# Side-chain changes in a nanobody designed against a Cytophagales sorting-domain protein

The target was a secretion system C-terminal sorting domain-containing protein from a Cytophagales bacterium; the sequence used may represent a single domain. The binder was a 125-residue nanobody.

Target sequence: MGPCGSNGSARGIHFEEFAEDLQFTLFPNPAHDLVSLEIANPTSAAYTLTIMGMDGRTIETVVVNASEGSARVQQSISLQALSPGLYFINVTSGKQTLSQMVVKE

Starting nanobody: DVQLVESGGGSVQAGGSLRLSCAASGKFSYINVMGWFRQAPGKEREGVAAGDAGSRLTYYADSVKGRFTVSLDNAENTVYLQMNSLKPEDTALYYCAAYDIRRGYLRDDGFNFYWGQGTQVTVSS

Predicted complex (target, then binder):
């Protein structure tokens, strides 16, 4: 992460310095049939979750809506239909996508 | 724009051991997850083992559990695969993979990973 400099030369230039990095947690990991996803500081009305295999193949896509006034987003994700193995949970919000590894036992 | 350089492949008799290594270089945003795939002639490529240096989570295919050990040196962006008790069924072209798991802006496929060119492992009976 390099320094983010404003280009303060021109009026009317809007720079979104307060856009936060997307962050979420998965637990338990490793998981059996169920993994919980949590976003502690939701900044979007909706998040797109993608379950992806180790080879990069998309398996399932889910849209999760953040309730207004909620301090966090929580979503249970079923892994029952998946073979034991390594998967990635991709979470997309607006301009950002973050991935985390999950192991199904 | 990421290059993965594998080494350590070769020929060995059943029961023997080999140690593969793979170093990532070039321009990438964040790599903590690296792993190994393999492809035998006439078969589809399959995942073998992977690790996440940050969480210390590891994954092994059932066929290699207890015989193979994956380890990562995150400071050197290098993954190793120690292969013990090798069997003829382990004969394959082994590929290193690296996963760029953090993205600042939306991209076409939503996820990036990189492959090496592969290193041959041959286990004779």
């Amino acid at each position: 992460m390099g320094p983010c400099g404003s280009n303060g030369s021109a009026r009317g230039i809007h720079f979104e310095e307060f856009a936060e990095d997307l962050q979420f947690t998965l637990f338990p990991n490793p998981a059996h049939d169920l993994v919980s996803l949590e976003i502690a500081n939701p900044t979007s009305a909706a998040y797109t979750l993608t379950i992806m295999g180790m080879d990069g193949r998309t398996i399932e896509t889910v849209v999760v809506n953040a309730s207004e006034g909620s301090a966090r987003v929580q979503q249970s994700i079923s892994l029952q239909a998946l073979s034991p193995g390594l998967y990635f949970i991709n979470v997309t919000s607006g301009k950002q996508t973050l991935s985390q590894m999950v192991v199904k036992e | 724009d990421v290059q993965l350089v594998e080494s350590g492949g070769g020929s060995v008799q059943a029961g023997g051991s080999l140690r593969l290594s793979c170093a990532a270089s070039g321009k990438f945003s964040y790599i903590n997850v690296m792993g190994w795939f393999r492809q035998a002639p006439g078969k589809e490529r399959e995942g073998v083992a992977a690790g996440d240096a940050g969480s210390r989570l590891t994954y092994y295919a059932d066929s290699v559990k207890g015989r193979f050990t994956v380890s990562l040196d995150n400071a050197e962006n290098t993954v190793y695969l120690q292969m013990n008790s090798l069997k003829p069924e382990d004969t394959a072209l082994y590929y290193c993979a690296a996963y760029d798991i953090r993205r600042g802006y939306l991209r076409d496929d939503g996820f990036n990973f990189y492959w090496g060119q592969g290193t041959q492992v041959t286990v004779s009976s």

The site was a largely nonpolar surface of strands and neighboring loops, including target Met52, Met54, Leu86, Phe88, Met101 and Val103. The starting nanobody covered it mainly with two binding loops, CDR2 and CDR3, the latter also forming backbone hydrogen bonds with target Lys95 and Ser99.

All structures and outcomes here were computed, so the effects are plausible predictions that no experiment has checked. Each round changed the running best nanobody and was compared with it. Numbering is sequential along each chain and follows no antibody scheme; residues belong to the binder unless marked as the target's.

## Round 1: leucine in place of Tyr59, aspartate in place of Gly104, glutamate in place of Gly110

This combination was predicted to be damaging. Tyr59, in CDR2, had rested against target Met54, Gly85, Leu86 and Val103, while both CDR3 glycines only grazed the target. The variant could not be docked reliably, so the cost of losing the ring could not be separated from that of adding negative charges.

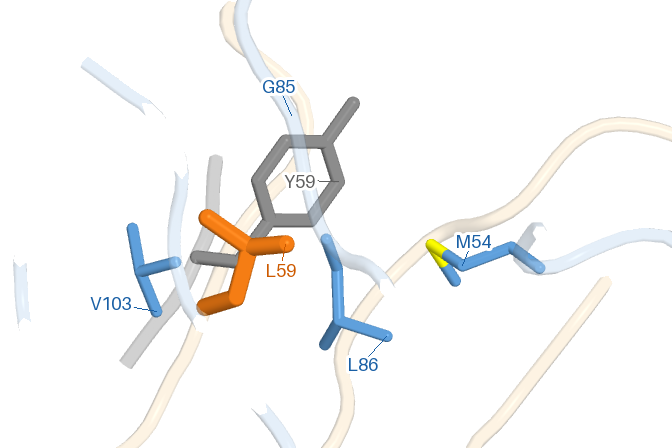
Leucine in place of Tyr59 near target Met54, Gly85, Leu86 and Val103, with the old side chain gray, the new one orange and target residues blue. In every panel, a dashed line is a polar contact in that particular model; a bond that most other predictions lack is treated as absent in the text.

## Round 2: aspartate in place of Tyr59

The variant ranked worse and had no dependable binding position. Aspartate is short and charged, and probably could neither cover the nonpolar patch beneath Tyr59 nor shed its water there cheaply.

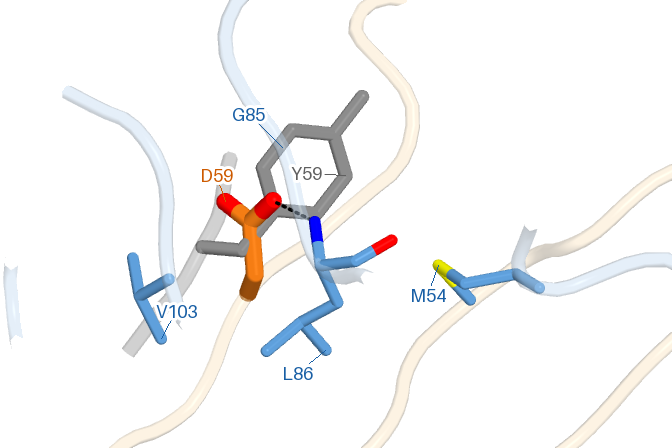
Aspartate in place of Tyr59, with target Met54, Gly85, Leu86 and Val103.

## Round 3: phenylalanine in place of Tyr99, threonine in place of Ile101 and of Phe111

Computed binding went down. In CDR3, Tyr99 had contacted target Phe88, Ile101 had lain against target Ser99, and Phe111 had touched both along with target Met52. The changes removed a hydroxyl and made two hydrophobic side chains smaller and more polar. The placement became uncertain, and no single change could be blamed.

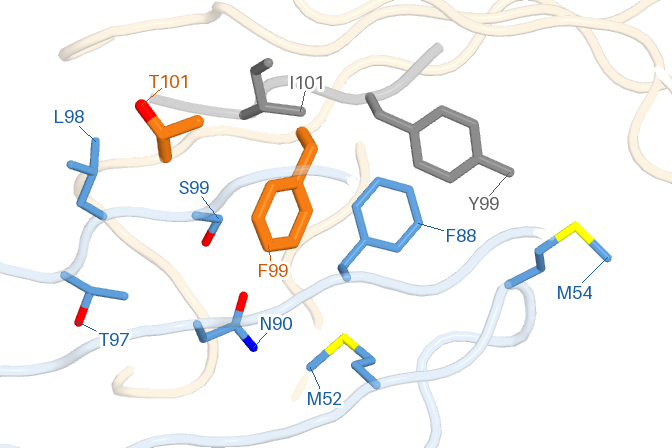
Phenylalanine in place of Tyr99 and threonine in place of Ile101, near target Met54, Phe88 and Ser99.

## Round 4: tyrosine in place of Leu57, leucine in place of Tyr99, serine in place of Gly110

The design ranked worse. Leu57, in CDR2, had fitted against target Pro30, Met101 and Val103, whereas Gly110 only brushed target Thr97. Crowding at position 57 or loss of the Tyr99 ring beside target Phe88 could have been responsible, but no trustworthy complex emerged to distinguish them.

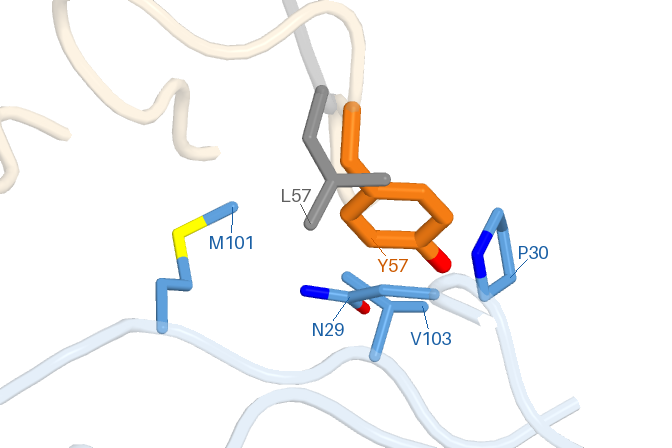
Tyrosine in place of Leu57, overlaid on the earlier pose, with target Asn29, Pro30, Met101 and Val103.

## Round 5: serine in place of Arg102

This change was predicted to be tolerated, with about the same ranking. Although the binder shifted, both side chains made only glancing contact with target Thr97, suggesting that arginine's length and charge contributed little. The starting design remained the running best.

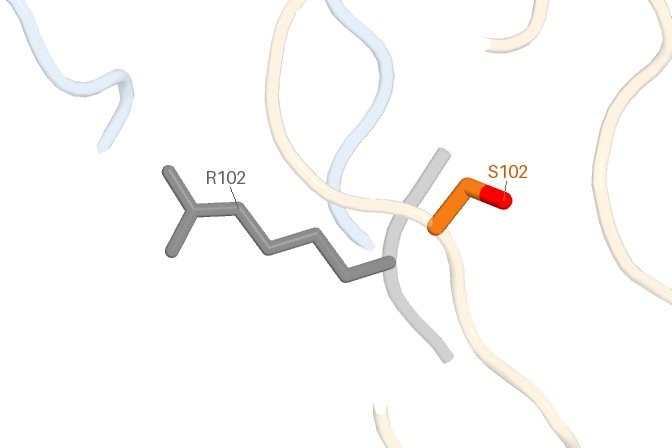
Serine in place of Arg102, with the old binder overlaid on the new pose and no target residue close enough to draw.

## Round 6: leucine in place of Tyr99

Computed binding fell, and the binder lost its well-defined position. Leucine is hydrophobic but lacks both the ring that had met target Phe88 and the hydroxyl; either might have mattered. This change alone could have accounted for the outcome of round 4.

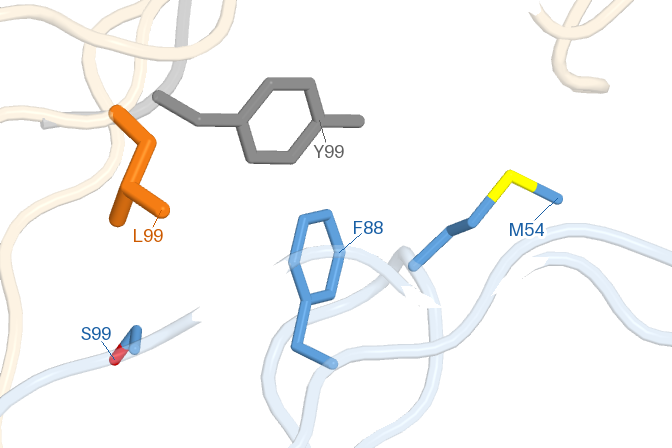
Leucine in place of Tyr99, with target Met54, Phe88 and Ser99.

## Round 7: serine in place of Tyr99, asparagine in place of Arg103 and of Leu106

Together these were predicted to be damaging. Arg103 had scarcely reached target Thr97, and Leu106 had bonded to target Lys95 through its backbone. No reliable complex was obtained. Losing the Tyr99 ring was a plausible cause given round 6, though the asparagines may have contributed.

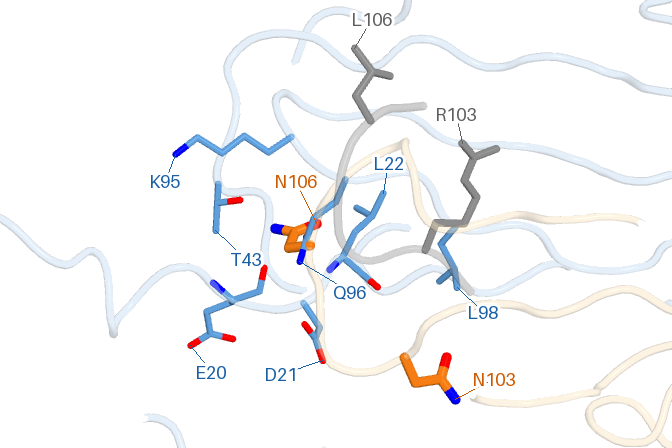
Asparagine in place of Arg103 and of Leu106, overlaid on the earlier pose, near target Lys95, Gln96 and Leu98.

## Round 8: leucine in place of Ile101

The change was predicted to be advantageous and was carried forward. Leucine preserved isoleucine's packing and backbone hydrogen bond with target Ser99 and additionally reached target Phe88. It branches one carbon farther from the backbone, which probably let the same nonpolar bulk meet the aromatic ring.

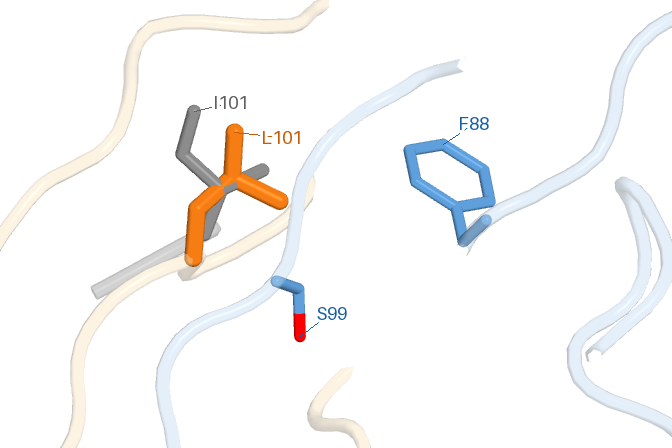
Leucine in place of Ile101, with target Phe88 and Ser99.

## Round 9: arginine in place of Tyr59

Computed binding dropped sharply. Tyrosine had covered target Met54, Gly85 and Leu86, but the arginine variant could not be placed with confidence. With charges of both signs now having fared poorly here, the patch appeared to prefer a broad, uncharged side chain.

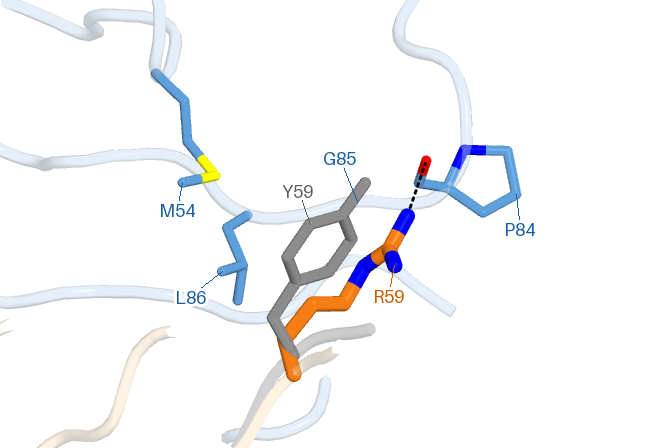
Arginine in place of Tyr59, with target Met54, Pro84, Gly85 and Leu86.

## Round 10: phenylalanine in place of Arg102, asparagine in place of Gly104, proline in place of Phe113

This variant ranked better and became the running best. In a shifted pose, Phe102 kept the contact with target Leu98 that arginine had by then acquired and added target Phe18 and Gln96. Asn104 settled against target Phe18, which glycine had only skimmed. Pro113 retained target Asp55 but gave up target Met54 and Gly56. Extra packing around target Phe18 may have outweighed that loss, although none of these changes was tested alone.

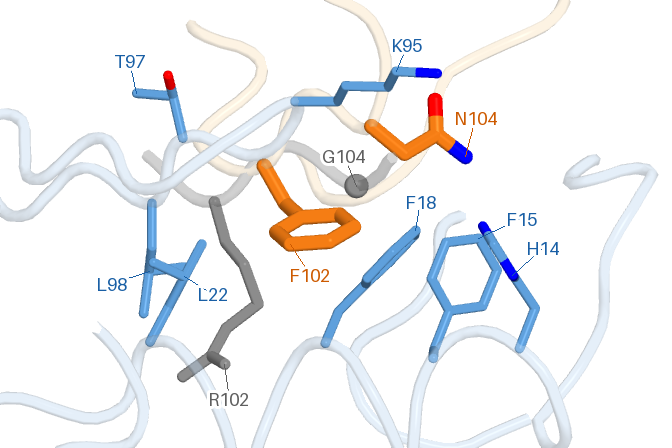
Phenylalanine in place of Arg102 and asparagine in place of Gly104, near target Phe15, Phe18, Thr97 and Leu98.

## Round 11: arginine in place of Ser29

Computed binding was essentially unchanged, and the change was not kept. In CDR1, serine had lightly touched target Cys4 and Phe15, and arginine grazed only the latter. This peripheral position apparently had room for a long, charged side chain but gained nothing from it.

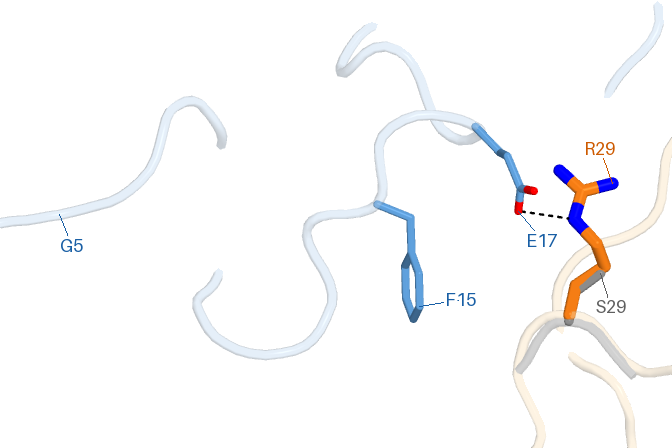
Arginine in place of Ser29, with target Gly5, Phe15 and Glu17.

## Round 12: glycine in place of Ser55

The design ranked worse. Neither residue at this CDR2 position touched the target consistently, so the contacts did not explain the result. The pose shifted, possibly because glycine loosened the loop carrying Leu57 and Tyr59.

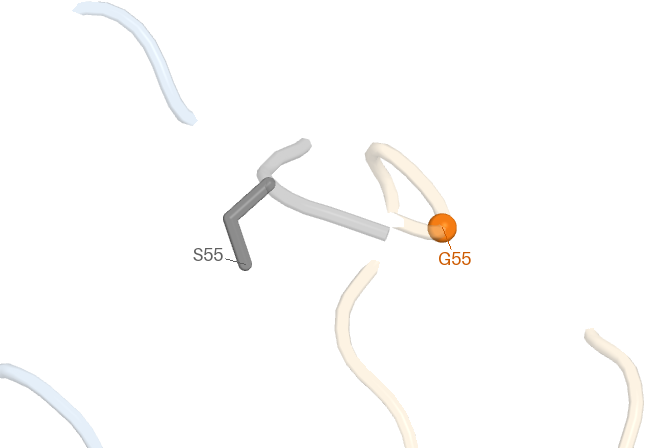
Glycine in place of Ser55, with the old binder overlaid on the new pose and no target residue within drawing range.

## Round 13: threonine in place of Tyr59

This change was predicted to be severely damaging. Threonine still reached target Leu86 but lost tyrosine's contacts with target Met54, Gly85 and Val103. Being uncharged was evidently insufficient; the position also seemed to need a side chain large enough to span the patch.

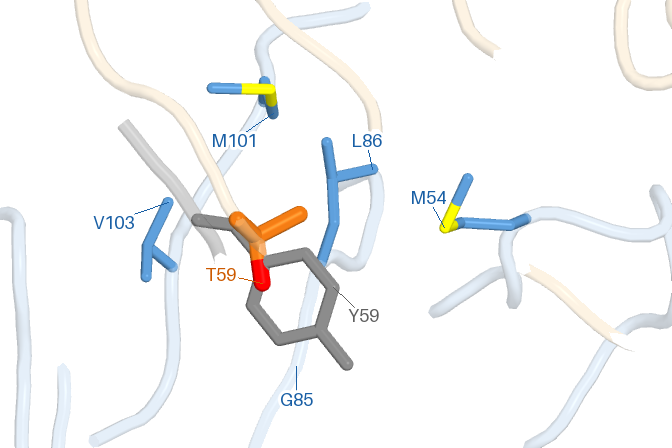
Threonine in place of Tyr59, with target Met54, Gly85, Leu86, Met101 and Val103.

## Round 14: serine in place of Tyr30, proline in place of Asp52 and of Gly110

The variant ranked far worse. Ser30 lost tyrosine's faint contact with target Cys4, Pro52 pressed more closely on target Met101 than aspartate had, and position 110 remained without a steady partner. As the binder moved, Pro113 gained target Gly56, but Leu57 lost target Pro30 and Val103, and Phe102 lost target Gln96. Proline restricts the backbone, so either new one might have distorted its loop.

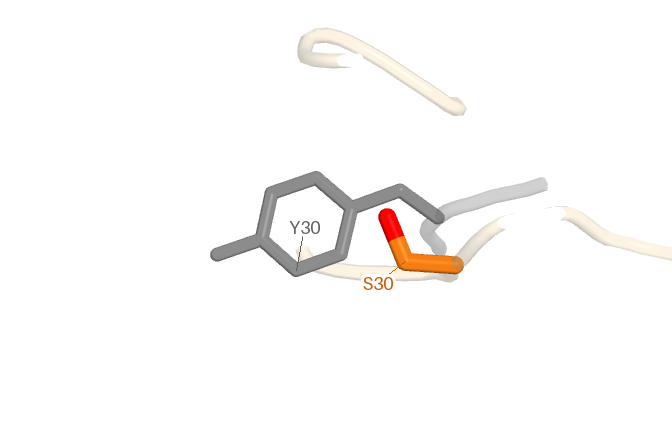
Serine in place of Tyr30, with the old binder overlaid on the new pose and no target residue near enough to show.

## Round 15: proline in place of Asp52, asparagine in place of Thr58, proline in place of Tyr105

Computed binding went down steeply. Positions 52 and 58 stayed marginal, near target Met101 and Val103. Pro105, which has no backbone NH, lost tyrosine's backbone hydrogen bond with target Lys95 and only brushed target Asn90. The shifted pose also separated Val33 from target Phe88 and Phe102 from target Phe18, and broke a backbone bond between Arg103 and target Thr97. Pro52 was shared with round 14, making it a suspect without isolating it.

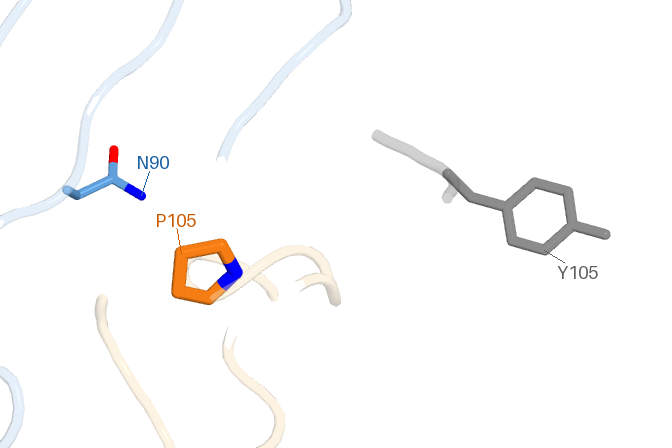
Proline in place of Tyr105, with the old binder overlaid on the new pose, near target Asn90.

## Round 16: isoleucine in place of Leu57, tyrosine in place of Leu101, histidine in place of Arg103

The combination was predicted to be strongly damaging. Ile57 kept target Asn29 and Met101 but lost target Pro30 and Val103. Tyr101 exchanged target Phe88 for target Leu98 and still touched target Ser99, though without the backbone hydrogen bond. His103 lost arginine's packing and backbone bond with target Thr97, and in the altered pose Tyr105 lost its bond with target Lys95. The decline probably reflected losses in both loops.

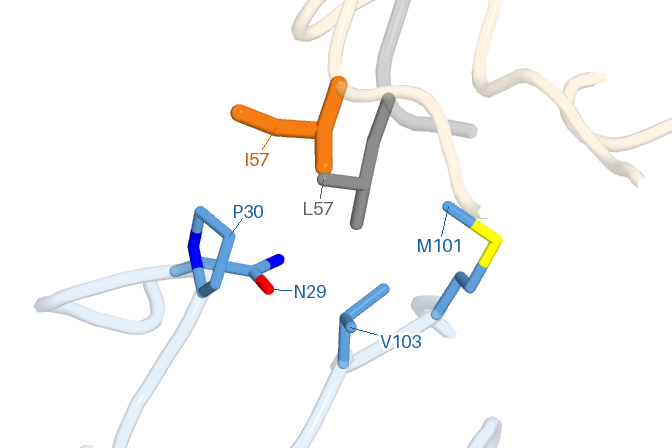
Isoleucine in place of Leu57, with target Asn29, Pro30, Met101 and Val103.

## Round 17: tyrosine in place of Leu57, phenylalanine in place of Tyr59, leucine in place of Pro113

This design ranked much worse. The pose moved, and Tyr57, like isoleucine before it, held target Asn29 and Met101 but not target Pro30 or Val103. Phe59 kept target Met54, Gly85 and Leu86 but also missed target Val103, while Leu113 touched target Asp55 as proline had. Uncovering the nonpolar valine may have been costly, though no change was isolated.

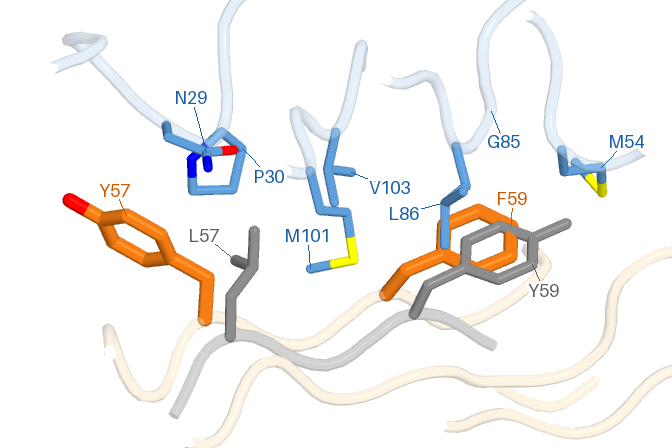
Phenylalanine in place of Tyr59 and tyrosine in place of Leu57, near target Pro30, Met54, Leu86, Met101 and Val103.

## Round 18: arginine in place of Ser29, serine in place of Tyr30, proline in place of Tyr105

Computed binding went up substantially, and the variant became the running best. Positions 29 and 30 gave up their faint contacts with target Cys4 and Phe15. In a new pose, Pro105 traded the backbone bond with target Lys95 for packing against target Thr50, Met52 and Asn90. Asn104 gained target Thr97 and Leu106 gained target Thr48, while Phe102 lost target Phe18 and Gln96, and Arg103 lost its backbone bond with target Thr97.

A closer fit of CDR3 across the strands was a plausible explanation. However, each change had appeared earlier in a neutral or much worse variant, so the gain belonged to the combination.

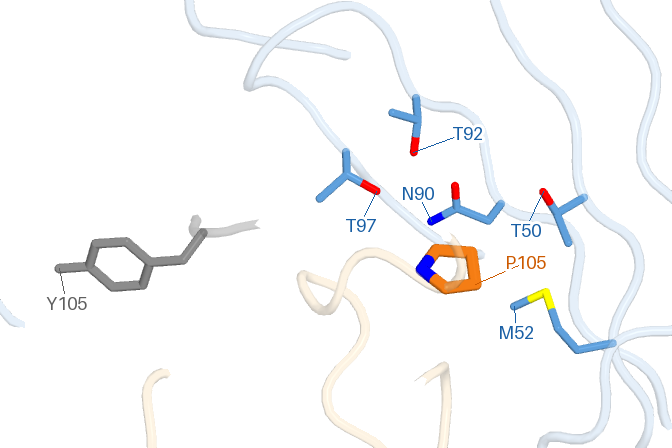
Proline in place of Tyr105, with the old binder overlaid on the new pose, near target Thr50, Met52, Asn90, Thr92 and Thr97.

## The final design

The round 18 variant was the best overall, ranking far better than the start with a confidently predicted interface. It carried Leu101 from round 8, Phe102, Asn104 and Pro113 from round 10, and Arg29, Ser30 and Pro105 from round 18.

Final nanobody: DVQLVESGGGSVQAGGSLRLSCAASGKFRSINVMGWFRQAPGKEREGVAAGDAGSRLTYYADSVKGRFTVSLDNAENTVYLQMNSLKPEDTALYYCAAYDLFRNPLRDDGFNPYWGQGTQVTVSS

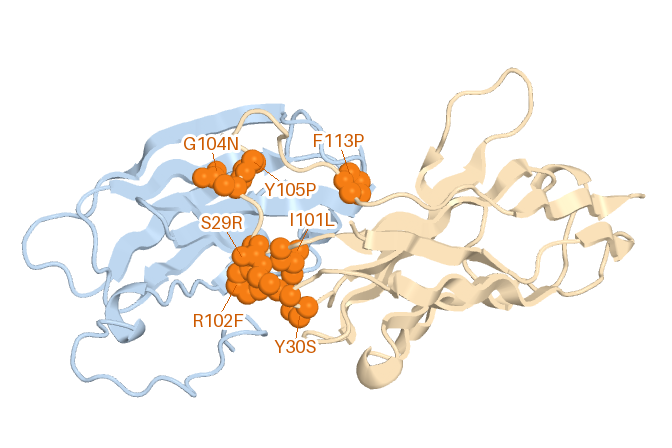
The final complex, with the target pale blue, the binder pale orange and side chains that differ from the start as orange spheres.

## What the predictions favored for this target

The predictions favored broad, mostly nonpolar coverage by CDR2 and CDR3. In CDR2, Tyr59 spanned target Met54, Gly85, Leu86 and Val103, and Leu57 fitted against target Asn29, Pro30, Met101 and Val103. Target Phe88 was surrounded by Val33, Tyr99, Leu101 and Phe111. Position 99 was best left as tyrosine, which in the final model also hydrogen-bonded to the backbone of target Met54. Position 101 favored leucine, which reached target Phe88 while keeping the backbone bond with target Ser99.

Further support came from framework Phe37 on target Met54 and Asp55, Phe102 on target Leu98, and the compact Pro105 on target Thr50, Met52 and Asn90, although the last two were favored only in combinations.

The predictions argued against small or charged residues at position 59, loss of the ring at 99, and glycine at 55. With less certainty, because they were tested only alongside other changes, they also disfavored proline at 52, tyrosine at 101, and isoleucine or tyrosine in place of Leu57.